# A nanobody against a DNA polymerase beta-like domain

A phenylalanine projects from a helix of the target, the DNA polymerase beta-like N-terminal domain-containing protein from the Microgenomates group, and the starting nanobody gathered around its ring. The structures and effects on binding described here all come from computer prediction, and none was measured in a laboratory.

Target sequence: MSNSEIARLLRNVAAAYTVKDEQKFHFQIIAYQRAADSIEHATSEVKDLWKEGKLDALAGIGPSIKSHLDELFKTGRVRHFDWVTRGLPASMFKLLEIPTFGPKKAYKLAIEFNLKNAQSVVGDLEKIAKSGRIATLEGFGEKSEQDIVRAIAEYKQGLAKITRMVLPYAYEIASKMVSYLKKSPGVRQVFPLGSLRRMVATVGDIDIAVASSDPKSVIEYFVNYPAATRVKR

Starting nanobody: QVQLQESGGGLVQAGGSLRLSCAASGYAVSGAINGWYRQAPGKEREFVAAILIGGGTDYADSVKGRFTISRDNAKNTVYLQMNSLKPEDTAVYYCAALLDLPSDKLYWGQGTQVTVSS

Predicted complex (target, then binder):
């Protein structure tokens, strides 16, 4: 589990607390948000720190969250996180990936339109928004519906930009990254996928272990790659 | 055992100031999130201010710019400086801490009354 995946999990817990009661759980919300930020920007993989018995090296993260991380790595789940997220639709957490979508908006839209499928929820919500059905909800209007349509379009364009490459560059980058990542003890599956394997002119993504949803992990590995020419700040 | 003891509440005129103190025992304030909630009559308890492990602070919008949270690690005490007080600030103020509990539960003090007269 990469640092970016752990950070997303912690942000989902903060989102769940927000939906439950933002005032009551304010301390928990900020604790999980700050822990997610710290892990996302950590210079070491949290899994490696855990393997070495060095979770205490994580600065700015309280012992409660460190205990949850220990449970996560030992068992693959955190019972308390299951409790906090119980009864919330998995689709709302997918909607949180859209910039400007907060937990309450994501929850309300998922519940009001019975959006259960996390894989299709972005497309389903786009269809609903374009049909004008969101504007009729309490707390929404025509402007907020248009903002939602634009946010979804920009989200989809952002994903295409991150994953789309000119085929010769995508192949060359993928080959070099595959070779680099095969040397890393933390990498399990390193294969070119989909469009690149079929040699189409535009590659939809380069998923080295299908990491298309996490540009920060790719950037972190790319920063350490000897041929890297630019570092994201 | 963790204990939180508030002090410094009282009656003050609108526009006045008070400083609340929370003496903590059983843990180090530098190792926890500490802060304040308040509860007005007939209302639910609401967040006021927090100071994080790294020293960062967070405030409710209704008090931002008027209230300042701080801590003294040597005295193991958390403070809330309340300036430009309004009648709407009238409440019981509770010191709270988030420690290393698996359930993410808060520890609470007994509360101190703050009354702001117009």

Residues are numbered sequentially along each chain, without an antibody numbering scheme. The phenylalanine, target F27, lay among binder I33, Y37, F47, A50, A96, L98 and L106. Binder CDR2 faced target H26, I30 and R34, while CDR3 reached toward target Q28, S64 and H80. Each variant was compared with the baseline, the best design up to that point.

## G35->R

Compared with the baseline, the binder carrying G35->R showed a large loss of predicted affinity. This CDR1 glycine had only grazed target F27, and with arginine the complex could not be modelled reliably. A long, charged side chain probably had no room beside the ring.

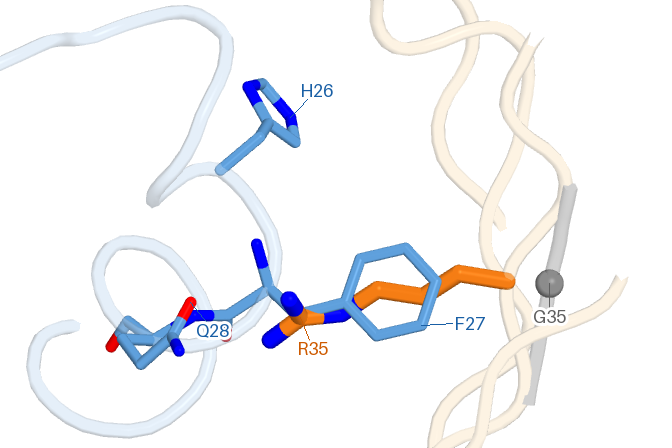
G35->R laid onto the earlier design's pose near target H26, F27 and Q28, with the old side chain gray, the new one orange and target residues blue. Throughout, dashed lines are the polar contacts of just the one model drawn; the text follows the consensus of the predictions, so the two can differ.

## G35->M

G35->M greatly weakened predicted binding. Again, the glycine's light touch on target F27 gave way to an uncertain binding mode. Methionine is uncharged and usually suits aromatic neighbors, so the two results together pointed to size as the likely problem.

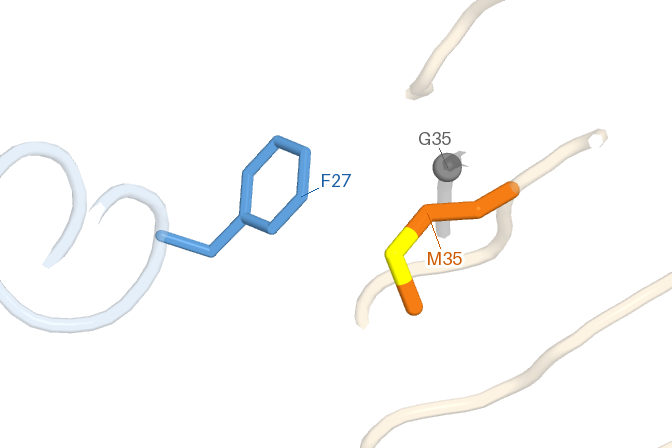
G35->M beside target F27.

## A96->Y

In the A96->Y variant, predicted recognition of the target was far poorer. The methyl group of this CDR3 alanine had rested against target F27, whereas the tyrosine variant had no dependable placement. The added ring plausibly filled space that F27 needed.

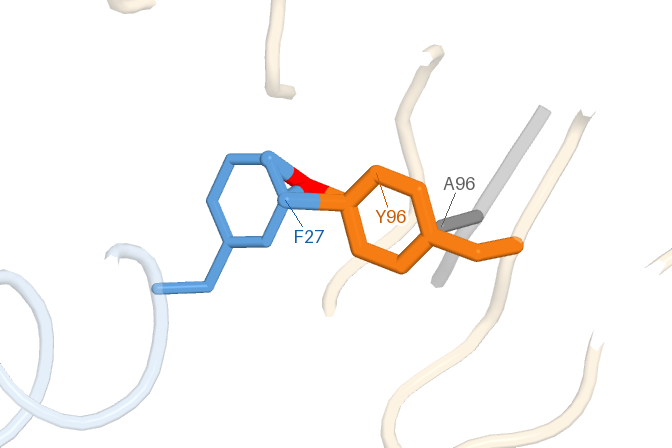
A96->Y beside target F27.

## I53->L + L98->P

Following I53->L + L98->P, the complex was predicted to be much less stable. Binder I53 in CDR2 had brushed target G62, and L98 in CDR3 had pressed against target F27 and Q28. No trustworthy arrangement emerged for the variant. Proline may have removed packing and distorted CDR3, but neither mutation was tested alone.

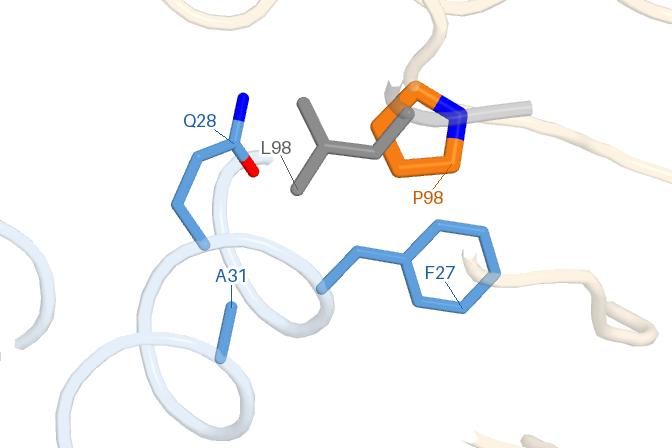
L98->P near target F27, Q28 and A31.

## I33->V + K105->D

For I33->V + K105->D, the computed verdict was a gain. In CDR1, isoleucine had touched target F27 and A31, and the shorter valine kept only F27. CDR3 position 105 made no lasting target contact with either charge.

Elsewhere, the backbone of binder T57 gained a hydrogen bond to target R34, while binder D104 lost its contacts with target Y32 and S64. These shifts did not clearly explain the gain, and neither mutation could be credited separately. Both were carried into the new baseline.

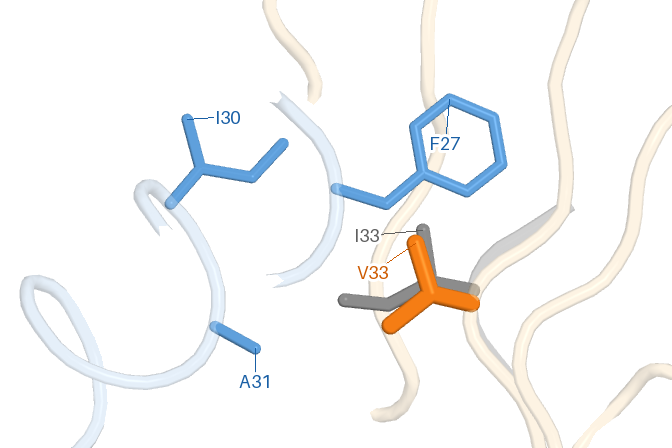
I33->V near target F27, I30 and A31.

## D104->P

Relative to the new baseline, the binder carrying D104->P showed essentially unchanged predicted affinity. The CDR3 aspartate had hydrogen-bonded to target Y17 and, through its backbone, to Q28. Proline lay against target F25 instead.

The backbones of binder L101 and S103 picked up hydrogen bonds to Q28, and binder L52 reached target A31, perhaps offsetting the losses. The baseline kept D104.

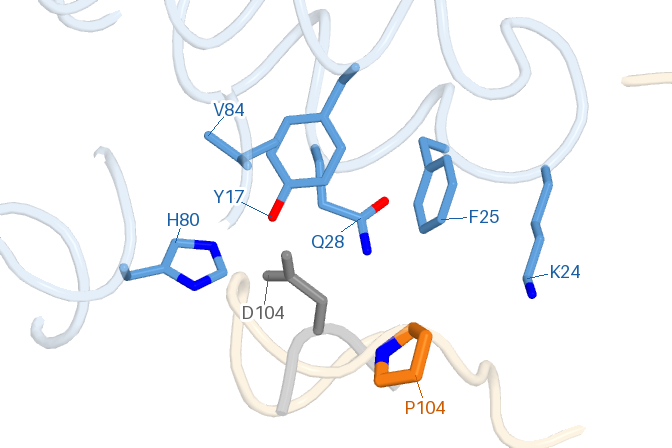
D104->P near target Y17, F25 and Q28.

## L52->F

L52->F left predicted binding about as it was. This CDR2 leucine had contacted target I30 and R34, and phenylalanine added A31. However, the bond from binder T57 to R34 and the contact of binder D58 with I30 disappeared.

Binder S103 and D104 regained hydrogen bonds to target H80 and Y32, respectively, while binder E44 approached the like-charged target D21. The larger ring seemed merely to trade contacts, and L52 stayed.

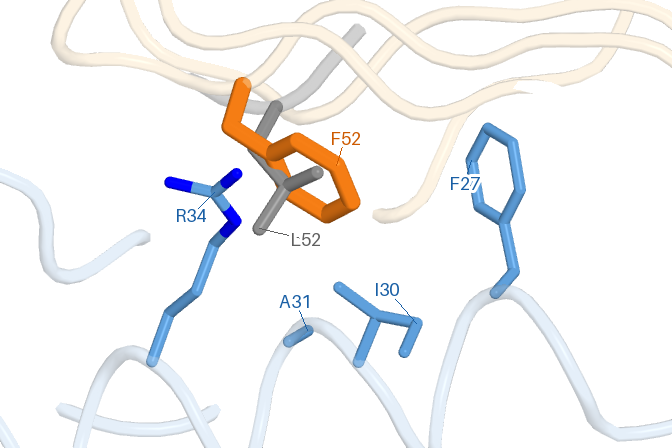
L52->F near target I30, A31 and R34.

## L106->K

In the L106->K variant, predicted recognition of the target improved. The CDR3 leucine had leaned on target F27. Lysine kept that contact and added a hydrogen bond to the backbone of target K24. Its hydrocarbon stem can cover a ring while its amino tip reaches a carbonyl oxygen.

Binder D104 lost its bond to target Y17, binder L101 and S103 bonded to target Q28, and binder L52 reached target A31. Those shifts had also accompanied the neutral D104->P, making the K24 bond the likelier source of the gain. K106 joined the baseline.

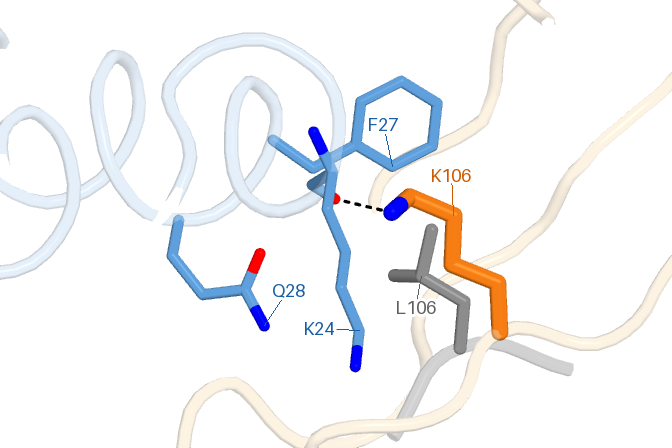
L106->K near target K24, F27 and Q28.

## V29->L + D104->P

Following V29->L + D104->P, the modelled complex was about equally stable. CDR1 position 29 made no persistent target contact with either residue. Binder D104 now rested against target F25, and proline only skimmed F25 and K24, while binder I53 settled onto target G62. Once more the aspartate appeared dispensable. Neither mutation was kept.

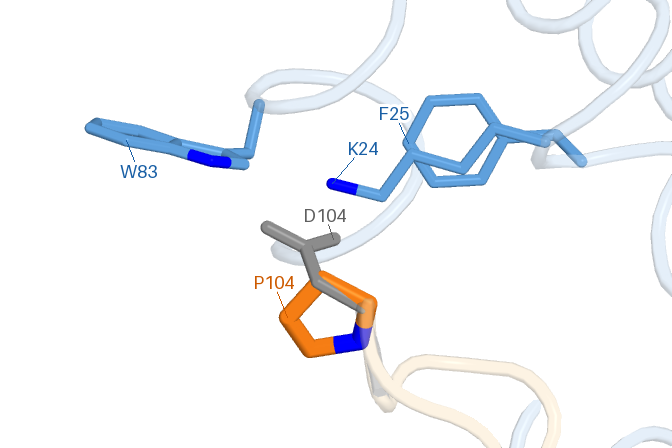
D104->P near target K24, F25 and W83.

## I53->G + D58->E

For I53->G + D58->E, the computed verdict was a large loss. Binder I53 had lightly touched target G62 and P63, and glycine retained only a faint contact with G62. Binder D58, also in CDR2, had hydrogen-bonded to target H26, touched I30 and formed a salt bridge with R34. The longer glutamate kept I30 and R34 but lost H26.

Framework residues Y37 and F47 also lost their hydrogen bonds to target Q23, suggesting that the disturbance spread beyond CDR2. This variant alone could not apportion the loss.

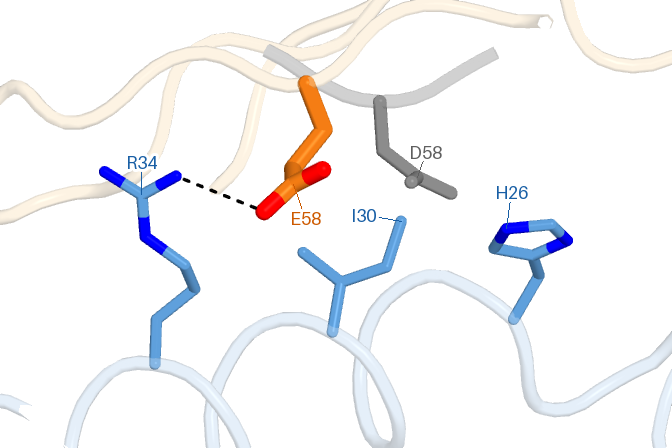
D58->E near target H26, I30 and R34.

## A28->T + I53->G

Against the baseline, the binder carrying A28->T + I53->G showed a loss of predicted affinity. CDR1 position 28 had no regular target partner before or after. Glycine at position 53 gave up the light contacts with target G62 and P63, the only evident change at the interface.

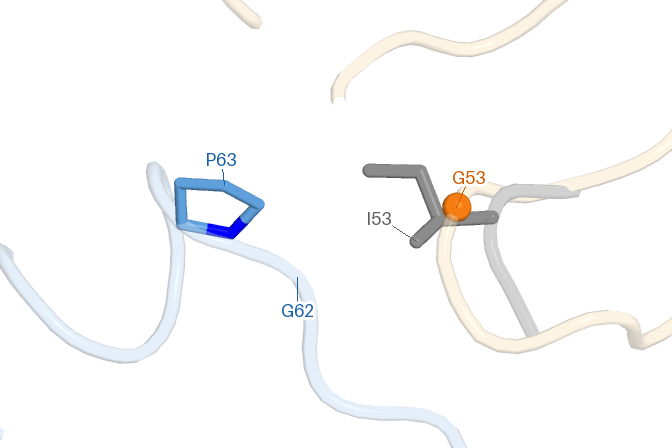
I53->G near target G62 and P63.

## I53->G

I53->G alone weakened predicted binding. The contacts with target G62 and P63 vanished again, so this mutation could account for the preceding loss without A28->T. Such faint contacts hardly explained the cost, and glycine may also have loosened CDR2. The deeper loss with I53->G + D58->E suggested that glutamate had added harm in that pairing.

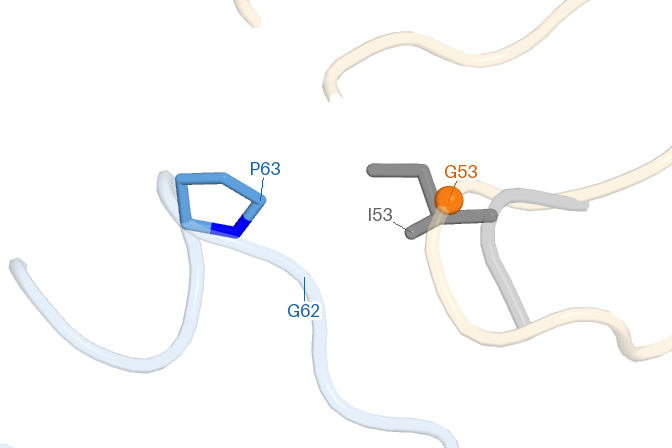
I53->G, made alone, near target G62 and P63.

## G56->I + D58->E

In the G56->I + D58->E variant, predicted recognition roughly equalled that of the baseline. CDR2 G56 had just reached target R34, and isoleucine lay firmly against it. Binder E58 again lost the bond to target H26, but kept I30 and the R34 salt bridge and added packing against R34. Binder I53 moved onto target G62.

Glutamate was therefore tolerated in this setting, and the H26 bond appeared expendable. The baseline was retained.

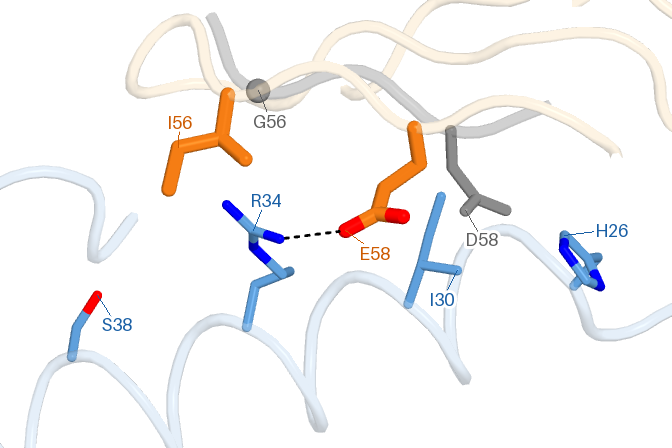
G56->I + D58->E near target H26, I30 and R34.

## D58->I

Following D58->I, the complex was predicted to be far less stable, and its geometry became uncertain. Isoleucine could supply neither the aspartate's hydrogen bond to target H26 nor its salt bridge with R34. Since glutamate had been tolerated once without the H26 bond, the missing negative charge was the more likely cause.

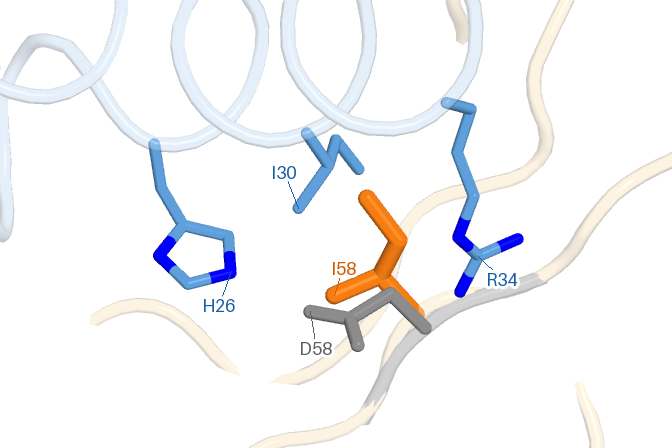
D58->I laid onto the earlier design's pose near target H26, I30 and R34.

## G56->I

For G56->I alone, the computed verdict was neutral. Isoleucine again turned a glancing contact with target R34 into closer packing. Covering more of this flexible, charged side chain apparently added little, and G56 remained.

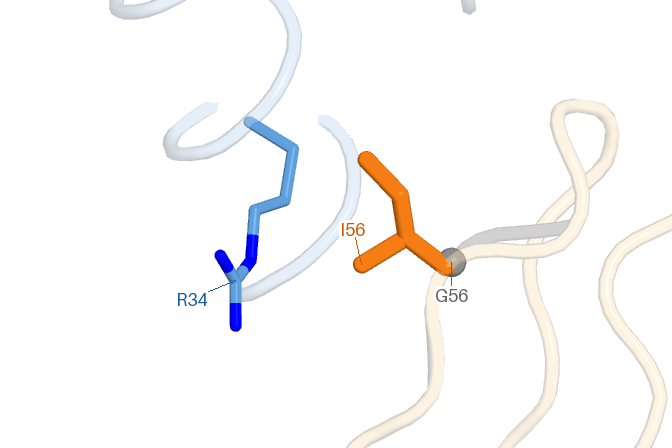
G56->I beside target R34.

## P102->H + K106->W

Compared with the baseline, the binder carrying P102->H + K106->W showed a large drop in predicted affinity. In CDR3, histidine kept the proline's contact with target H80 and added a hydrogen bond to it. Tryptophan still touched target F27 but lost the lysine's bond to the K24 backbone.

Binder L101 gained a backbone bond to target Y17, while binder L52, S103 and D104 lost contacts with target A31, Q28 and F25, respectively. Losing the lysine tip or the proline's rigidity could have mattered, but the two were not separated.

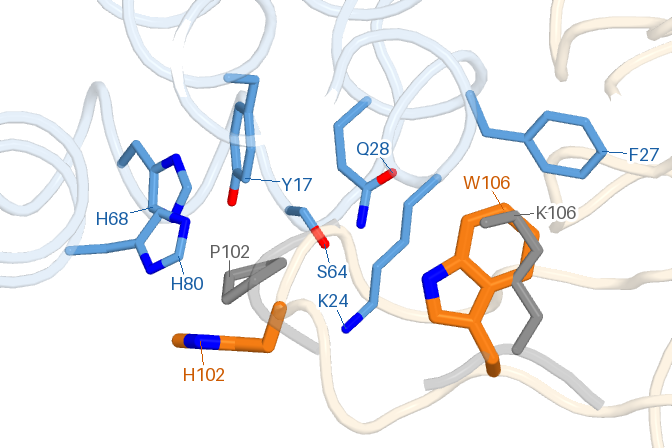
P102->H + K106->W near target K24, F27, Q28 and H80.

## The best design

The best design carried I33->V + K105->D + L106->K. It was predicted to bind far better than the starting nanobody, with a confidently modelled interface.

Final nanobody: QVQLQESGGGLVQAGGSLRLSCAASGYAVSGAVNGWYRQAPGKEREFVAAILIGGGTDYADSVKGRFTISRDNAKNTVYLQMNSLKPEDTAVYYCAALLDLPSDDKYWGQGTQVTVSS

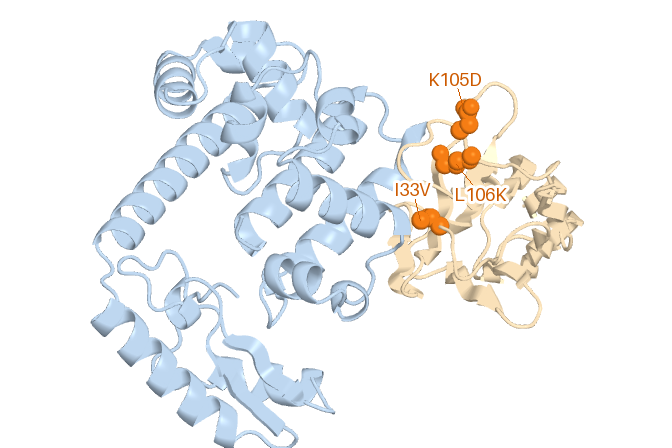
The final complex, with the target pale blue, the binder pale orange and side chains that differ from the start shown as orange spheres.

## What this target wants from a binder

The predictions favor a snug, largely nonpolar pocket for target F27, lined by binder V33, Y37, F47, A50, A96 and L98. They favor keeping G35 and A96 small, and a lysine at the rim, position 106, that both covers the ring and bonds to the target K24 backbone.

Along the same helix, they favor a hydrophobic residue at binder position 52 against target I30 and A31, and an acid at 58 facing target R34, with aspartate the safer choice. In the final model, binder Y37 and F47 also held target Q23, while L101 spanned target Q28, A31, Y32, S64 and I65, although these binder positions were never varied.

The predictions argue against bulk at binder positions 35 and 96, glycine at 53 and loss of the charge at 58. L98->P and P102->H + K106->W warrant caution, though they were seen only in combinations. Larger residues at 52 or 56 and proline at 104 were tolerated but offered no predicted advantage.